The target is a phage protein from an unclassified member of the Caudoviricetes.

Target sequence, possibly a single domain of the protein: MTEEFEIQDAACPPRKPIVLNAPASVDKACIAHEEAYKKVFGVVPTGYTYDVDSRMIYVGSDAGVSLKRLKELTRMLNWRA

Starting binder sequence: SVSESQREMIYEYYSPGELAELHRDFVDMWIDMNGKSRSQLTDEDRRTIERLFMIMAWGNVEEDMADQ

Predicted structure:
């Protein structure tokens, strides 16, 4: 149905990165964070951005966090869930 | 509770500022989960919080080592 409407080949289904212009490790961490956040709050954050120069990750309107810190926040969310 | 070697690794892994930030967030979470405010924390609560905090901090170290 809608899969035929997608212009991507079947061998590589589309995966939208949650954060643009970021290493795979950062994107993976943002995905994990979004999942944990949703378990606790029932909604997802407004978005994720990455500043390659500072290597900071911005979740919604919050102050930037390092990759290390994002993983910490994710674990704390999972402790709550 | 964490071992002395685990404690040493936590302190090497975290700067004092990072650890303070993590501790504040953990305490806020614990208080919220237990339906209390900071003014309601007993000495027993504080001991429990510190023990659990170190366990959580070790979990972060352990996860990072697994990600290497």
């Amino acid at each position: 149905m809608t899969e035929e409407f997608e212009i991507q080949d079947a061998a590589c289904p589309p995966r939208k990165p949650i954060v643009l212009n970021a290493p795979a490790s950062v994107d993976k961490a943002c995905i994990a964070h979004e999942e944990a956040y949703k378990k606790v709050f029932g909604v997802v954050p407004t978005g994720y951005t990455y500043d390659v120069d500072s290597r900071m990750i911005y979740v919604g309107s919050d102050a930037g966090v390092s990759l290390k810190r994002l993983k910490e926040l994710t674990r704390m969310l999972n402790w709550r869930a | 509770s964490v071992s002395e070697s685990q404690r040493e690794m936590i302190y090497e892994y975290y700067s004092p500022g990072e650890l303070a930030e993590l501790h504040r967030d953990f305490v806020d979470m614990w208080i919220d989960m237990n339906g209390k405010s900071r003014s309601q924390l007993t000495d027993e609560d504080r001991r429990t919080i510190e023990r659990l905090f170190m366990i959580m901090a070790w979990g972060n170290v352990e996860e990072d080592m697994a990600d290497q």

All structures and effects on binding described here are computed predictions rather than measurements.

## Round 1: Position 45

Changing the binder's aspartate 45 to asparagine is predicted to boost binding. The change removes a negative charge from helix 3, but neither residue makes a lasting contact with the target, so the contacts do not explain the gain. This variant becomes the working design.

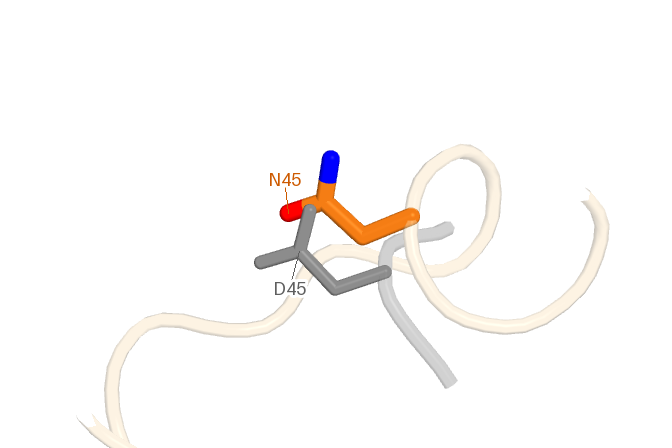
Aspartate 45 to asparagine, with the old side chain gray and the new one orange; target residues, blue in close-ups, are too distant to appear. Dashes in these pictures mark polar contacts in a single prediction; the discussion ignores those that don't recur across predictions.

## Round 2: Position 60

With asparagine 60 changed to valine, the modelled interaction gets stronger, and the change is kept. On helix 3, Asn60 hydrogen-bonds to the target's Arg75, whereas valine rests against its Lys71, Glu72 and Arg75. These charged side chains have hydrocarbon stems, which probably suit a compact nonpolar neighbour. The binder's Met56 also gains contact with target Arg75.

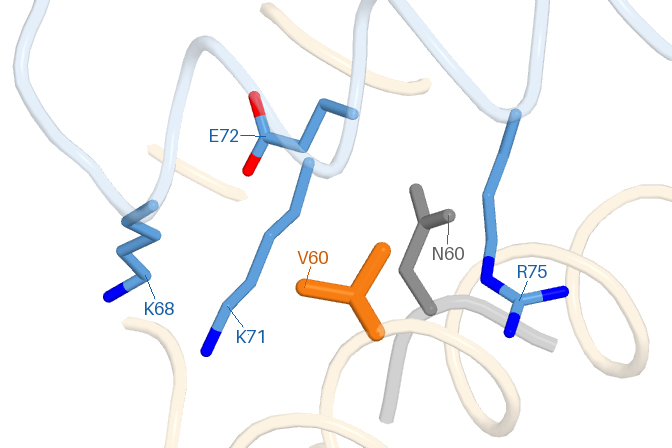
Asparagine 60 to valine, beside target Lys68, Lys71, Glu72 and Arg75.

## Round 3: Position 52

Changing leucine 52 to asparagine leaves predicted binding about the same. Both side chains lie against the target's Trp79, suggesting that this helix 3 contact need not be strongly hydrophobic. The working design retains leucine.

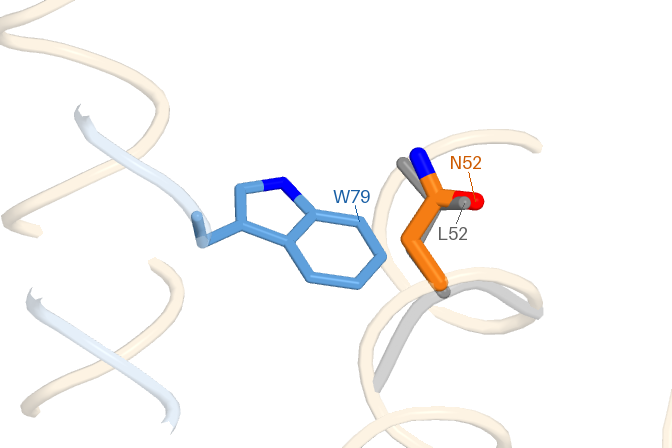
Leucine 52 to asparagine, next to target Trp79.

## Round 4: Position 21

Glutamate 21 to arginine, on helix 2, makes no appreciable difference in silico and is not adopted. Glu21 pairs with the target's Arg69 in the starting complex, but has no stable partner in the working design. Arginine finds none either, which may be why the charge reversal is tolerated.

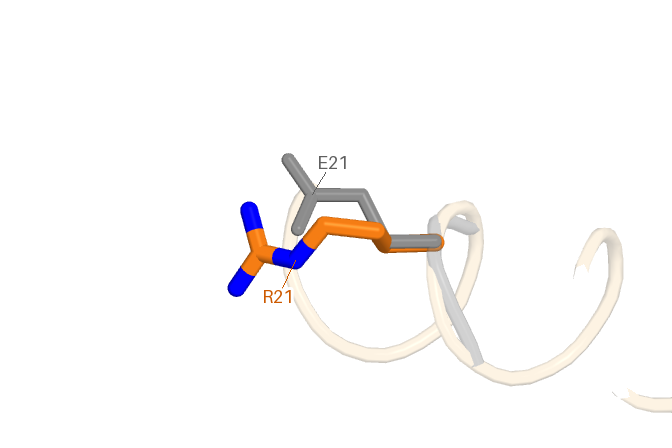
Glutamate 21 to arginine, with no target residue near enough to show.

## Round 5: Positions 25 and 52

Together, aspartate 25 to lysine and leucine 52 to lysine are expected to reduce affinity, and both are discarded. Asp25, on helix 2, forms a salt bridge with the target's Arg69 and touches its Met76. Lysine instead puts a positive charge beside that arginine. Lys52 still meets target Trp79, but the binder's Met56 loses contact with the ring. Repulsion is a plausible cause, although neither change is tested alone.

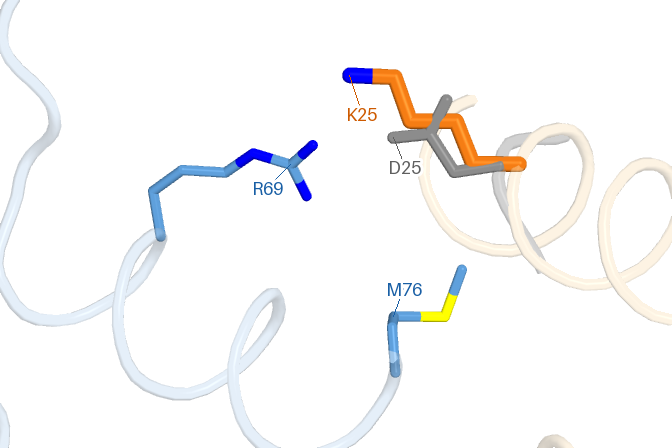
Aspartate 25 to lysine, with target Arg69 and Met76.

## Round 6: Positions 14, 33 and 60

A variant combining tyrosine 14 to aspartate, methionine 33 to valine and valine 60 to tryptophan underperforms severely in silico and is dropped. In the working design, the loop residue Tyr14 lies against target Lys68 and Glu72, hydrogen-bonding to the latter, while Met33 covers target Trp79 and Arg80. The variant cannot be placed reliably, so its contacts are unknown. Lost packing or crowding at position 60 could each contribute.

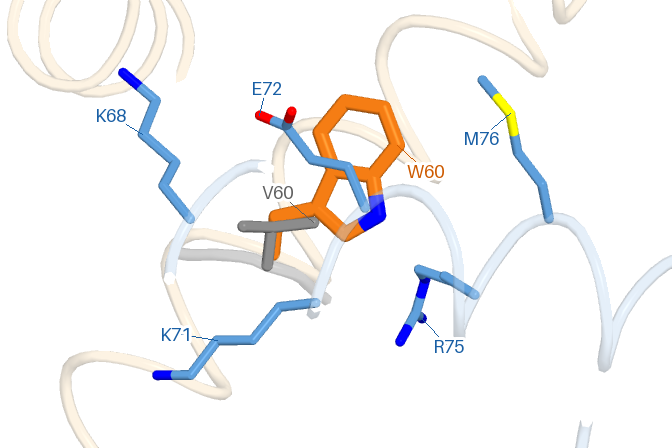
Valine 60 to tryptophan, among target Lys68, Lys71, Glu72, Arg75 and Met76.

## Round 7: Position 59

Glycine 59 to tyrosine is predicted to diminish binding sharply. The backbone of Gly59, on helix 3, hydrogen-bonds to the target's Arg75, and tyrosine replaces that bond with side-chain packing. The ring may obstruct the arginine's approach to the helix. Glycine stays.

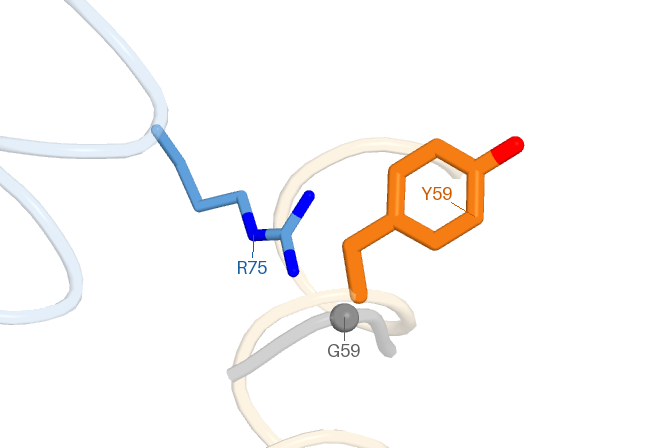
Glycine 59 to tyrosine, beside target Arg75.

## Round 8: Positions 29, 59 and 64

Methionine 29 to aspartate, glycine 59 to glutamine and aspartate 64 to tryptophan together make the modelled interaction much weaker, and none is kept. Met29 spans target Met76, Trp79 and Arg80; aspartate forms a salt bridge with that arginine but loses the tryptophan. Gln59 touches target Arg75 and hydrogen-bonds to Trp79, yet lacks glycine's backbone bond. Trp64 trades a salt bridge with target Lys71 for packing against Lys68 and Lys71. The new contacts apparently fail to compensate, though no single change can be blamed.

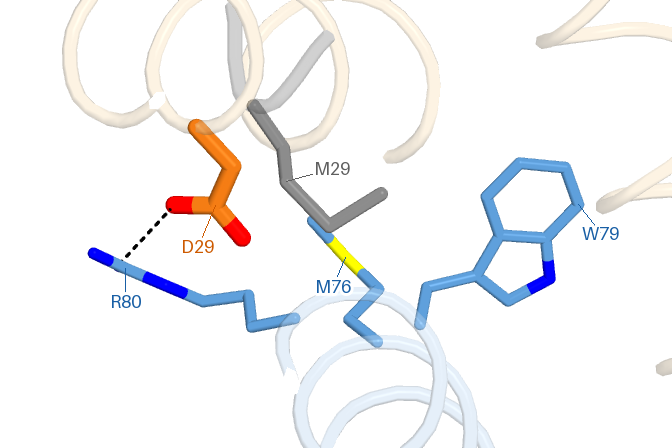
Methionine 29 to aspartate, with target Met76, Trp79 and Arg80.

## Round 9: Positions 32, 63 and 67

Changing aspartate 32 to glycine, glutamate 63 to aspartate and aspartate 67 to serine is expected to hurt considerably, so the working design stands. Position 32 loses its salt bridge to target Arg80. Position 63 loses its bridge to target Arg75 and only grazes the surface, while Ser67 offers target Lys71 a hydrogen bond in place of an ion pair. The combined loss of charge pairing is a likely cause, and glycine may also destabilize helix 2.

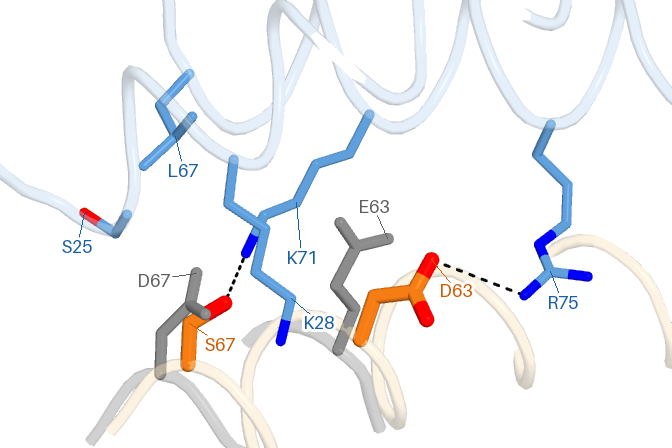
Aspartate 67 to serine and glutamate 63 to aspartate, near target residues including Ser25, Lys71 and Arg75.

## Round 10: Position 13

Tyrosine 13 to aspartate, on helix 1, has little effect on predicted affinity and is not carried forward. A salt bridge replaces packing against the target's Lys68, while the backbone hydrogen bond to that lysine persists. The two side-chain interactions seem to be of similar value.

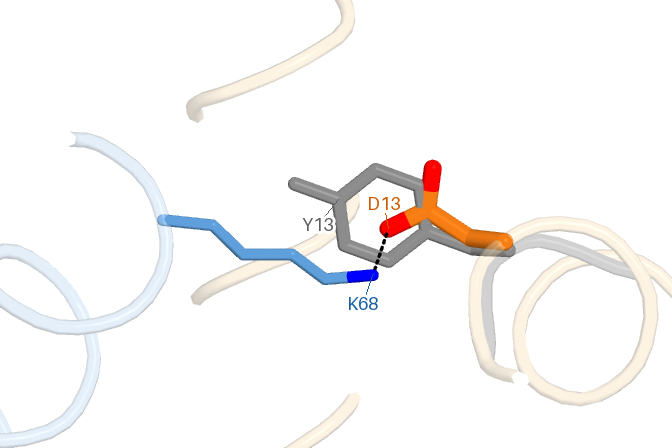
Tyrosine 13 to aspartate, beside target Lys68.

## Round 11: Positions 52 and 56

Pairing leucine 52 to asparagine with methionine 56 to isoleucine is expected to enhance affinity, and both enter the working design. Asn52 now hydrogen-bonds to target Trp79 as well as touching it, and Ile56 preserves methionine's contacts with target Arg75 and Trp79. The binder's Trp30 also reaches that ring, although its Asp32 loses the bridge to target Arg80. Because Asn52 alone is neutral, the gain probably requires the less flexible isoleucine, either by itself or in concert with asparagine.

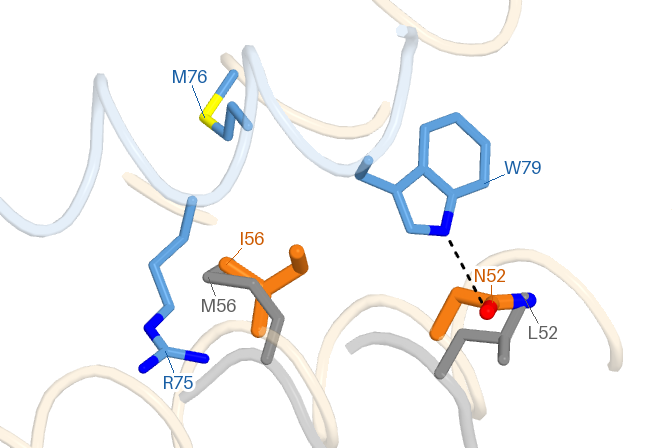
Methionine 56 to isoleucine and leucine 52 to asparagine, with target Arg75, Met76 and Trp79.

## Round 12: Positions 13, 62 and 63

The combination of tyrosine 13 to aspartate, glutamate 62 to leucine and glutamate 63 to aspartate outperforms the working design in silico and replaces it. Asp13 forms a salt bridge with target Lys68, which the binder's Val60 now also touches. Position 62 has no consistent target contact before or after. Unlike in round 9, Asp63 maintains both the packing against target Lys71 and the bridge to Arg75. The contacts do not reveal which change matters most.

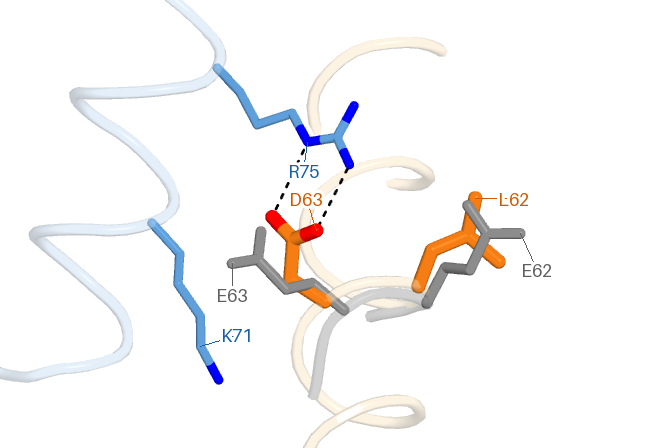
Glutamate 63 to aspartate and glutamate 62 to leucine, with target Lys71 and Arg75.

## Round 13: Position 14

On changing tyrosine 14 to glutamine, the modelled interaction gets far weaker, so tyrosine is retained. No dependable binding geometry emerges for the variant. Glutamine can form hydrogen bonds, but it lacks the broad ring that lies against target Lys68 and Glu72, which suggests that this packing helps anchor the binder.

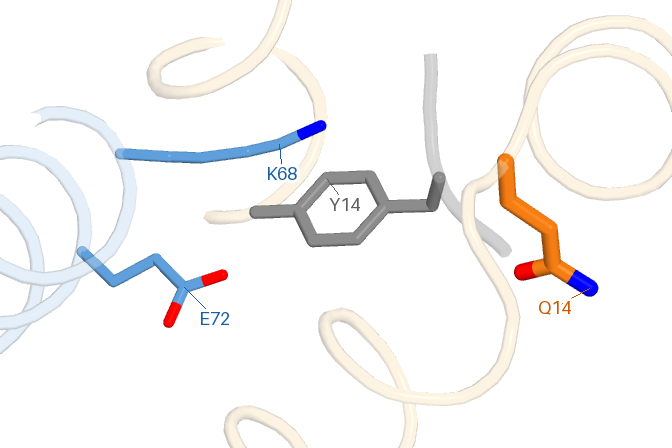
Tyrosine 14 to glutamine, overlaid on the working design's pose beside target Lys68 and Glu72.

## Round 14: Position 14

Tyrosine 14 to arginine is predicted to diminish binding greatly and is also set aside. Arginine could in principle pair with the target's Glu72, but would bring positive charge near its Lys68 and Arg69. The variant's placement is again uncertain, and the simplest explanation for both results is the loss of tyrosine's fit.

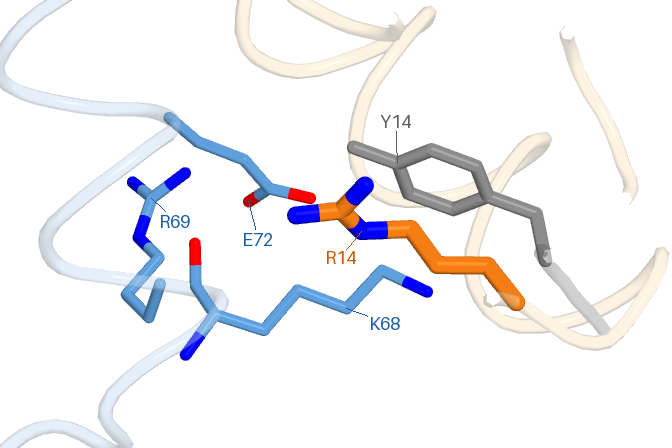
Tyrosine 14 to arginine, superimposed on the working design's pose near target Lys68, Arg69 and Glu72.

## Round 15: Positions 13, 60 and 63

Aspartate 13 to tyrosine, valine 60 to methionine and aspartate 63 to glutamate are jointly expected to hurt, and are not adopted. Tyr13 gives up the salt bridge to target Lys68, Met60 exchanges contact with that lysine for target Arg75, and Glu63 keeps aspartate's partners. Nearby, the binder's Asp64 loses its bridge to target Lys71, and its Asp67 leaves target Ser25. The longer side chains may disturb the seating of helix 3.

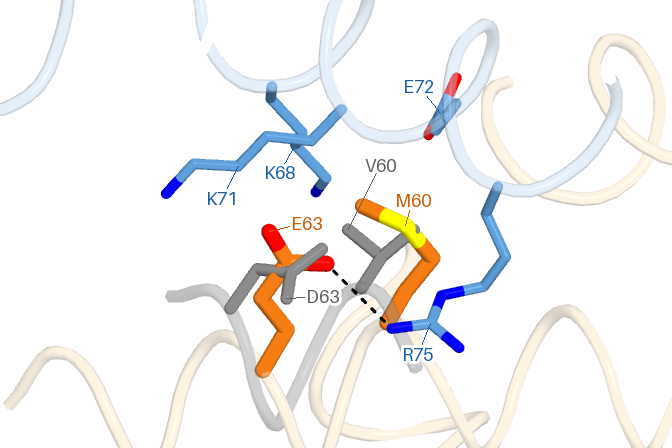
Valine 60 to methionine and aspartate 63 to glutamate, with target Lys68, Lys71, Glu72 and Arg75.

## Round 16: Position 13

Aspartate 13 to tyrosine alone leaves computed binding essentially unchanged, and aspartate remains. Packing replaces the salt bridge to target Lys68, while the backbone hydrogen bond survives. The binder's Val60 loses contact with that lysine and its Asp64 loses the bridge to target Lys71, apparently at little cost. The decline in round 15 therefore probably involves position 60, position 63 or both.

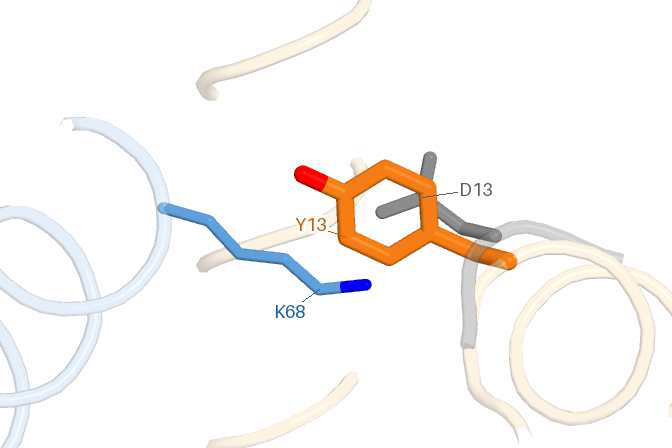
Aspartate 13 to tyrosine, next to target Lys68.

## The resulting design and the target's preferences

The best design is that of round 12, which far outperforms the starting binder in silico. It carries Asp13, Asn45, Asn52, Ile56, Val60, Leu62 and Asp63, and its interface is predicted with confidence.

Final sequence: SVSESQREMIYEDYSPGELAELHRDFVDMWIDMNGKSRSQLTDENRRTIERNFMIIAWGVVLDDMADQ

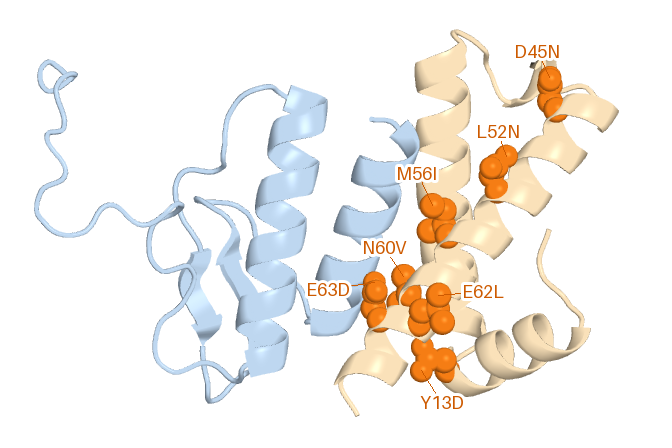
The final complex, with the target pale blue, the binder pale orange and side chains that differ from the start as orange spheres.

The predictions favor a binder that combines close packing with acidic partners for a largely basic, helical site. The binder's Phe26, Met29, Trp30, Met33 and Ile56 provide hydrophobic cover around target Trp79, with Asn52 adding a hydrogen bond. Compact, nonpolar valine is favored at position 60. The binder's Glu18, Asp25, Asp63, Asp64 and Asp67 supply negative charge to the target's Lys68, Arg69, Lys71 and Arg75.

Single changes argue most clearly for keeping the binder's Tyr14 and Gly59, whereas positions 13 and 21 tolerate the alternatives tried. Combined changes caution, less conclusively, against positive charge at 25, a short charged residue at 29, larger side chains at 60 and removing several salt bridges at once.